# Designing a minibinder against a Bacteroidales O-antigen related protein

The target, an O-antigen related protein or possibly one domain of it: MLIDSSIINKIKAEAEHSPRRRMNFCLHEDFFSNAQKMLNYFLPDTVVPIHRHQTKNETYIIISGKVEVIFTNDHKEVCNTFILNRENGVYGIDIPKGQWHTIKVKEPSLIFECSDGPYIPLLEDDILGSL

The starting binder, 69 residues long: MSEKMKKILEELKKLNYEERIEFLRKSKPDYVNEEYKFWYFLTDDPDVIFAIKITEDGFIAQETYLELI

The two are predicted to dock like this:
């Protein structure tokens, strides 16, 4: 299967109709796959709480748009801010397991995301809330 | 929260560690991760999953978004 404008336009349309203003498209077979891989399309009003993944590393590669990635400590205090934008030569970020993080979507954006372990749901002990 | 999920919560409160695991195995979960002791069920909302984490001291059971990033 090609990852082409046909799939991207479908994901974009689904995000535009989603109450969360975002949509993902899974490239892995299931939750047990040892690598989770997906496309994420985000509109600027998408809200993502501060959270962490304690079992696996994550990599984002930005395909289009502009996304701010924010690292915090466990008290919601900002430690670092990174702007992903291909026009400025910032193509992605590698996020270590356990790092509290969130995003702010600056314009409609497409991100390829992968992680090196199976799906684990995030529950209250791995979600801090909004900045 | 669905009536099925409420019944699961009431049962988990009554059970010990080993009983919780056996109960959840019979509850027809949509997905299971035995290594991390997670059971979870799809909901009527395609963005939301009901997930249960079993620990030695208790459990966490809640609705959560399927994906954050």
């Amino acid at each position: 299967m090609l990852i082409d404008s046909s799939i991207i336009n479908k994901i974009k349309a689904e995000a535009e109709h989603s109450p969360r203003r975002r949509m993902n498209f899974c490239l892995h077979e299931d939750f047990f796959s040892n690598a989770q891989k997906m496309l994420n399309y985000f509109l600027p009003d998408t809200v993502v709480p501060i959270h962490r993944h304690q079992t696996k590393n994550e990599t984002y590669i930005i395909i289009s748009g502009k996304v701010e990635v924010i690292f915090t400590n466990d008290h919601k205090e900002v430690c670092n801010t990174f702007i992903l934008n291909r026009e400025n030569g910032v193509y992605g970020i590698d996020i270590p397991k356990g790092q509290w993080h969130t995003i702010k979507v600056k314009e409609p954006s497409l991100i390829f995301e992968c992680s090196d372990g199976p799906y684990i749901p995030l529950l209250e002990d791995d979600i801090l809330g909004s900045l | 929260m669905s009536e099925k999920m409420k019944k699961i919560l009431e049962e988990l409160k009554k059970l010990n560690y080993e009983e919780r695991i056996e109960f959840l195995r019979k509850s027809k979960p949509d997905y299971v991760n035995e290594e991390y002791k997670f059971w979870y069920f799809l909901t009527d909302d395609p963005d939301v999953i009901f997930a249960i984490k079993i620990t030695e001291d208790g459990f966490i059971a809640q609705e959560t978004y399927l994906e954050l990033i």

The binder lays its four-stranded sheet against the target's Phe31 and the loop from Tyr119 to Asp125. Its C-terminal tail runs past target Arg20 and Arg22 toward a pocket lined with histidines and hydrophobic residues. All structures and binding effects here are computed, and none has been measured.

Each design makes its replacements in the best binder so far and is compared with it.

## The tail and neighboring strands

Threonine in place of Ile60, with aspartate in place of Glu67, is predicted to impair binding. Asp67 forms salt bridges with target Arg20 and Arg22, but leaves Met38. At the sheet, the binder loses its contacts with target Asp125, including Lys53's salt bridge, which may offset the new ones.

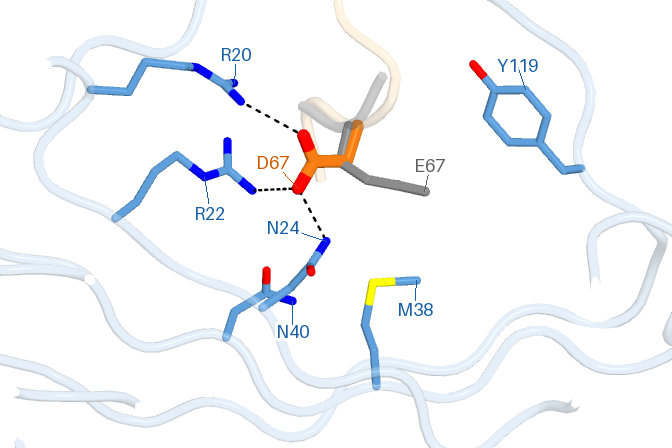
Aspartate in place of Glu67 near target Arg20, Arg22 and Asn24, with the old side chain gray, the new orange and target residues blue. Throughout, dashed lines are the polar contacts of just the one model drawn; the description keeps to bonds found in a majority of the models.

Leucine in place of Ile49, again with aspartate in place of Glu67, gives a large predicted loss. Leu49 reaches target Phe31 while binder Tyr40 loses it. Asp67 again pairs with the arginines, and Lys53's salt bridge again disappears, so added charge pairs alone do not ensure a gain.

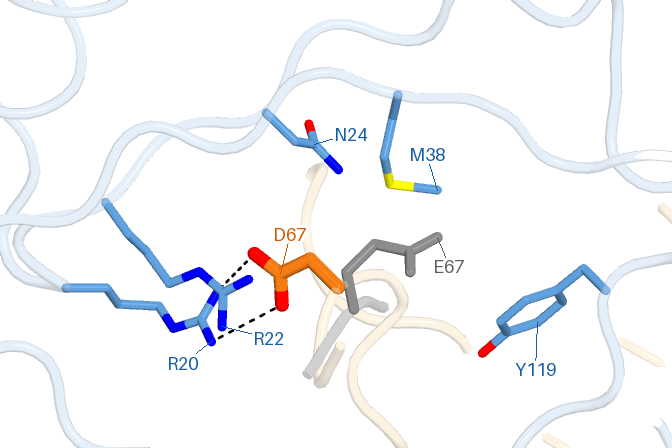
Aspartate in place of Glu67, with target Arg20, Arg22 and Met38.

With histidine in place of Tyr36 and valine in place of Gln62, the design underperforms badly in silico. His36 no longer reaches target Thr55. Short, nonpolar Val62 only grazes the target loop and cannot reproduce glutamine's hydrogen bond to the Glu124 backbone.

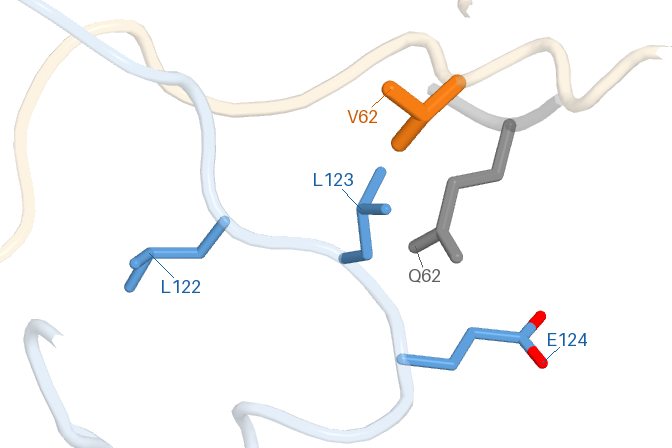
Valine in place of Gln62, with target Leu122, Leu123 and Glu124.

Valine in place of Asn33 and glutamine in place of Tyr65 make a much poorer predicted binder, with no reliable docked arrangement. Asn33 only brushes the target, whereas Tyr65 rests against target Arg20, so losing that ring is a plausible but unisolated cause.

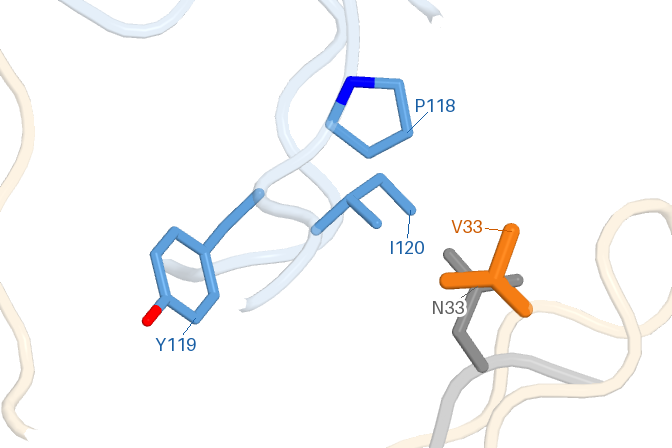
Valine in place of Asn33, with target Pro118, Tyr119 and Ile120.

## The tail and the sheet's edges

Arginine in place of Glu67, together with phenylalanine in place of Leu68, is predicted to improve binding. Arg67 keeps the contact with target Met38, adds Tyr119 and removes a negative charge near Glu113. Phe68 offers a broader surface to the same target residues that leucine meets: Pro49, His51, Leu122 and Ile127. Either change could help, and both carry forward.

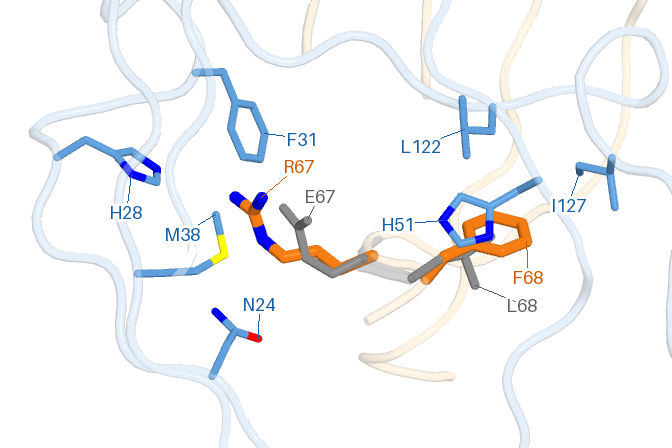
Phenylalanine in place of Leu68 and arginine in place of Glu67, with target Met38, His51, Leu122 and Ile127.

Glycine in place of Tyr31 and threonine in place of Ile60 bring a predicted gain, and both are kept. Gly31 gives up target Phe31 and Phe32, and Thr60 gives up Asp125. Meanwhile, binder Asn33 settles against target Ile120 and binder Tyr40 against Pro121, suggesting a reseated sheet. Lys53's salt bridge vanishes here too, so it appears dispensable.

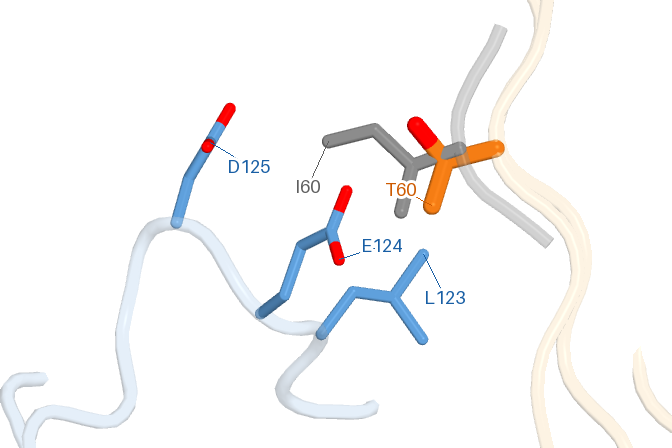
Threonine in place of Ile60, with target Leu123, Glu124 and Asp125.

Lysine in place of Leu66, with leucine in place of Phe68, is predicted to impair binding sharply. Lys66 keeps the backbone hydrogen bond to target Tyr119 but stops nestling against that residue, and its charge probably suits this aromatic patch poorly. Leu68 retains phenylalanine's nonpolar partners with a smaller side chain.

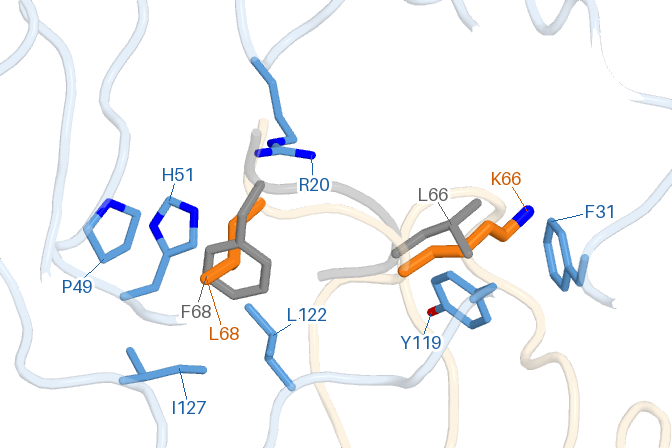
Leucine in place of Phe68 and lysine in place of Leu66, with target Phe31, His51 and Tyr119.

## The sheet face and the base of the tail

Aspartate in place of Tyr40 and tyrosine in place of Gln62 produce a large predicted loss, with no dependable bound model. Tyr40 ordinarily covers target Phe31, Tyr119 and Pro121, a hydrophobic surface likely to disfavor a carboxylate. Glutamine's side-chain amide is also gone.

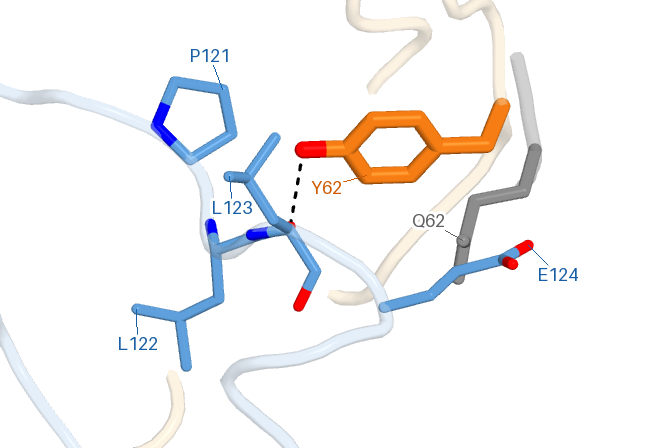
Tyrosine in place of Gln62, with target Pro121 through Glu124.

The design with proline in place of Tyr36 and phenylalanine in place of Gln62 is a far poorer predicted binder. Pro36 abandons target Thr55 and Ile120. Phe62 still lies against target Leu123 and Glu124, but its ring cannot donate glutamine's hydrogen bond.

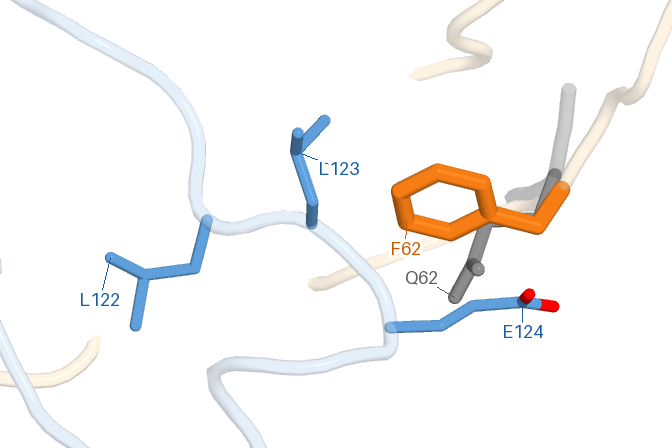
Phenylalanine in place of Gln62, with target Leu122, Leu123 and Glu124.

Phenylalanine in place of Tyr65, plus leucine in place of Phe68, underperforms heavily in silico. Both keep their partners, although binder Ile69 loses a backbone hydrogen bond to target Tyr60. The contacts hardly explain so large a drop.

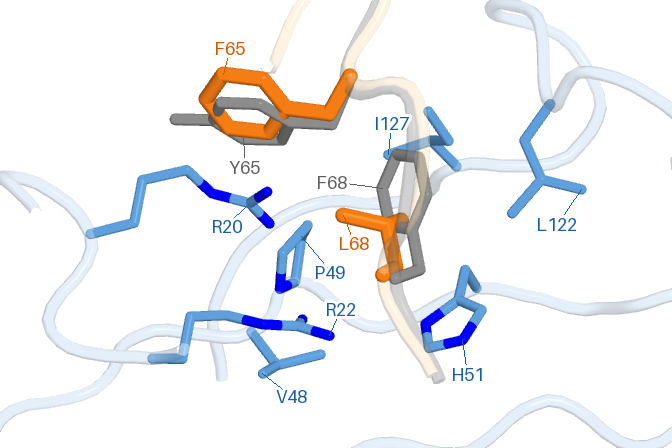
Leucine in place of Phe68 and phenylalanine in place of Tyr65, with target Arg20, Pro49 and His51.

A large predicted loss follows valine in place of Ile49 and methionine in place of Ala51, and the binder's placement becomes uncertain. Ile49 normally touches target Tyr119, and Ala51 sits against Pro121. Methionine may be too long for that space, while valine may fall short.

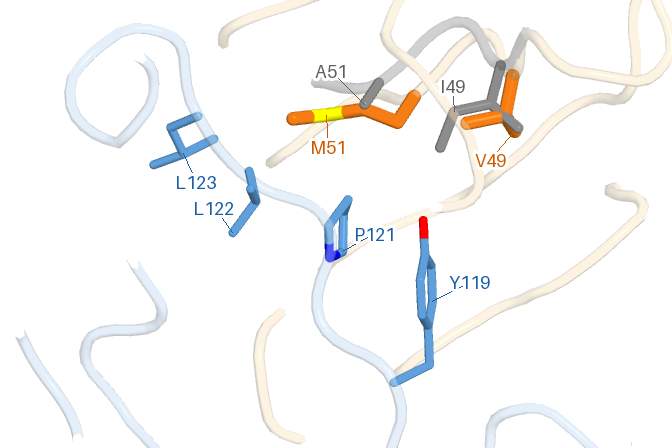
Methionine in place of Ala51 and valine in place of Ile49, with target Tyr119 and Pro121.

Glutamine in place of Asn33 and histidine in place of Leu66 are predicted to impair binding severely. Gln33 adds hydrogen bonds to the target backbone at Phe31 and Tyr119, but His66 loses leucine's contact with Phe31. As with lysine, a polar side chain may fit poorly here.

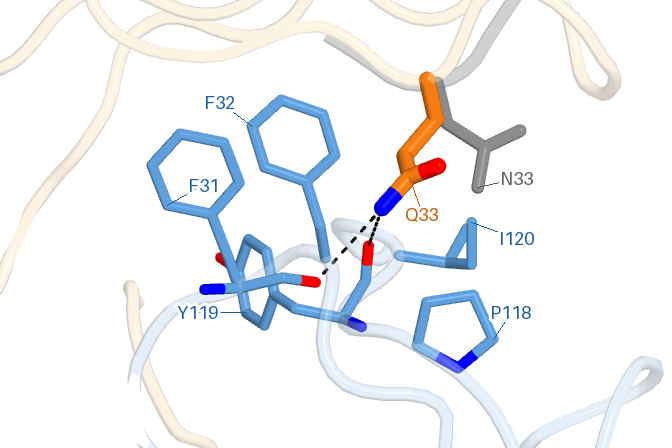
Glutamine in place of Asn33, with target Phe31, Tyr119 and Ile120.

## The histidine pocket and flanking loops

With leucine in place of Tyr36 and aspartate in place of Phe68, the result is a much poorer predicted binder that docks in no trustworthy way. Aspartate would bring charge to the largely nonpolar patch around target Pro49, Leu122 and Ile127, while tyrosine's reach to Thr55 may also be missed.

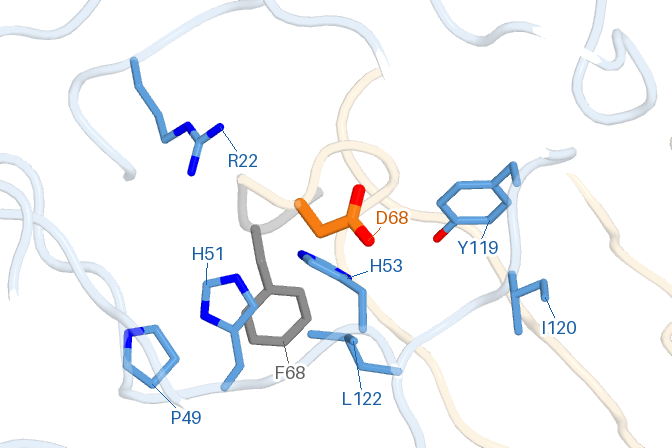
Aspartate in place of Phe68, with target Pro49, His51 and Leu122.

Histidine in place of Tyr65 and threonine in place of Ile69 yield a predicted loss. His65 stays against target Arg20. Thr69 hydrogen-bonds to target Tyr60 and picks up Val48, but no longer reaches Ile103, suggesting that the pocket prefers a larger hydrophobic group.

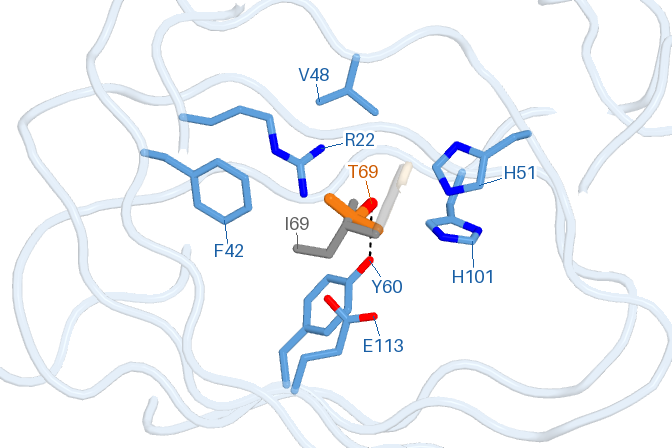
Threonine in place of Ile69, with target Phe42, Val48 and Tyr60.

Asparagine in place of Phe68, alongside valine in place of Ile69, underperforms by a wide margin in silico. Val69 preserves isoleucine's contacts. Asn68 gains a hydrogen bond to target Arg20 but loses Leu122 and Ile127, making it the likelier cause.

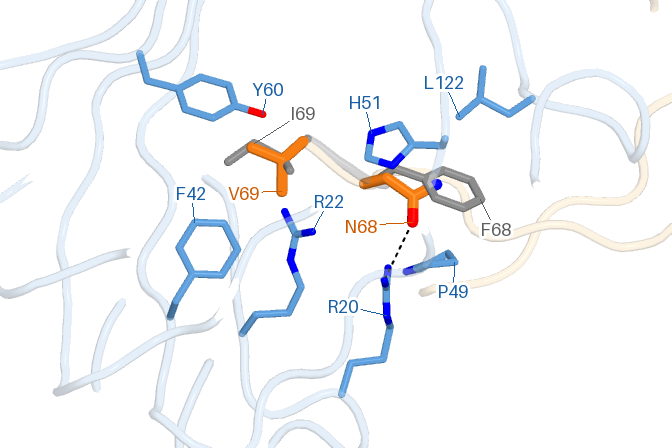
Valine in place of Ile69 and asparagine in place of Phe68, with target Arg20, Phe42 and Leu122.

Leucine in place of Tyr40 and tyrosine in place of Gln62 are predicted to impair binding greatly. Leu40 meets the same target residues as the ring it replaces. Tyr62 hydrogen-bonds to the target backbone at Leu122 instead of Glu124, and its bulk may shift the sheet.

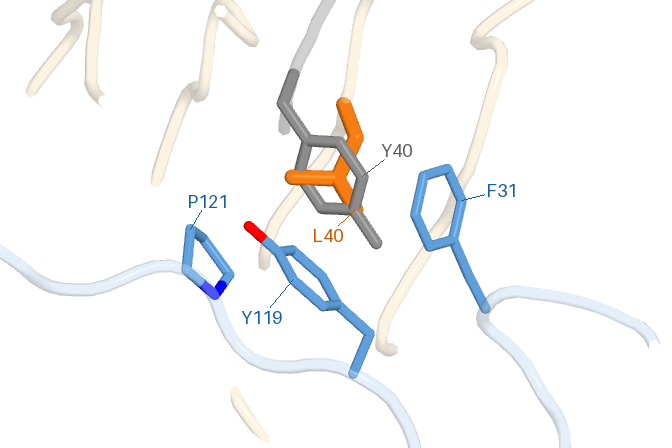
Leucine in place of Tyr40, with target Phe31, Tyr119 and Pro121.

Tryptophan in place of Arg67, combined with aspartate in place of Phe68, causes a steep predicted loss and leaves no convincing complex. Aspartate again removes the ring from its hydrophobic patch, and tryptophan may crowd the space beside target Met38.

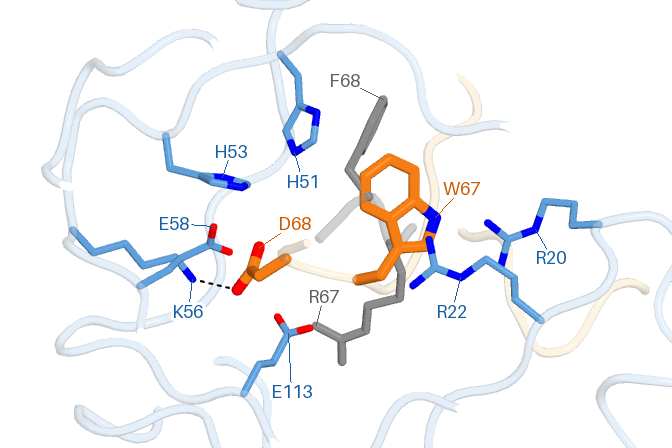
Tryptophan in place of Arg67 and aspartate in place of Phe68, with target Arg20, Arg22 and His51.

Tryptophan in place of Asp47 and arginine in place of Gln62 make a far poorer predicted binder. Trp47 extends from target Arg20 to Arg22 and Met23, and Arg62 forms a salt bridge with Glu124. However, the hydrogen bond to that residue's backbone disappears and the tail's backbone bonds rearrange, perhaps outweighing these additions.

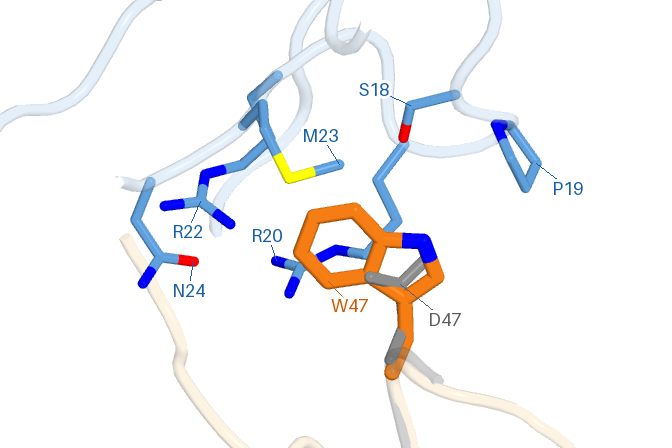
Tryptophan in place of Asp47, with target Arg20, Arg22 and Met23.

## The whole interface

The best design overall carries Gly31, Thr60, Arg67 and Phe68. It far outperforms the starting binder in silico, with a confidently modeled interface.

Its sequence: MSEKMKKILEELKKLNYEERIEFLRKSKPDGVNEEYKFWYFLTDDPDVIFAIKITEDGFTAQETYLRFI

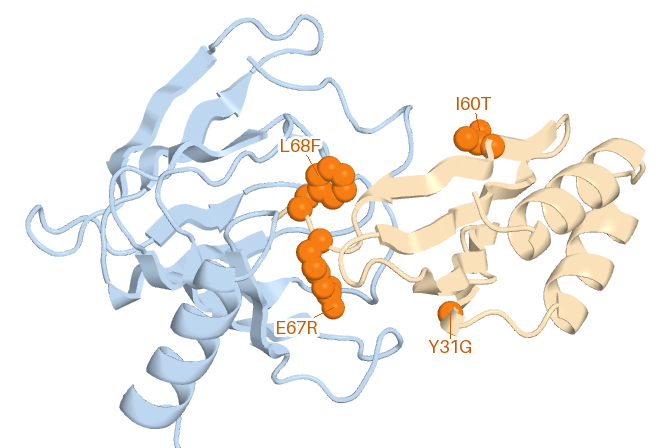
The final complex, with the target pale blue, the binder pale orange and side chains that differ from the start as orange spheres.

Because replacements come in pairs, individual preferences remain inferences. The predictions favor a tail whose backbone hydrogen-bonds to target Arg20, Arg22 and the pocket histidines. Its side chains are best as leucine at 66 against target Phe31 and Tyr119, arginine at 67, phenylalanine at 68 over Pro49, His51, Leu122 and Ile127, and isoleucine at 69 reaching Phe42, Tyr60 and Ile103.

On and around the binder's sheet, they favor tyrosines at 36, 40 and 65 and a small residue at 51. Glutamine at 62 stands out, since every design replacing it suffers a large predicted loss. The models argue against polar side chains at 66, 68 and 69, aspartate at 40, and trading close hydrophobic fit or backbone hydrogen bonds for extra salt bridges.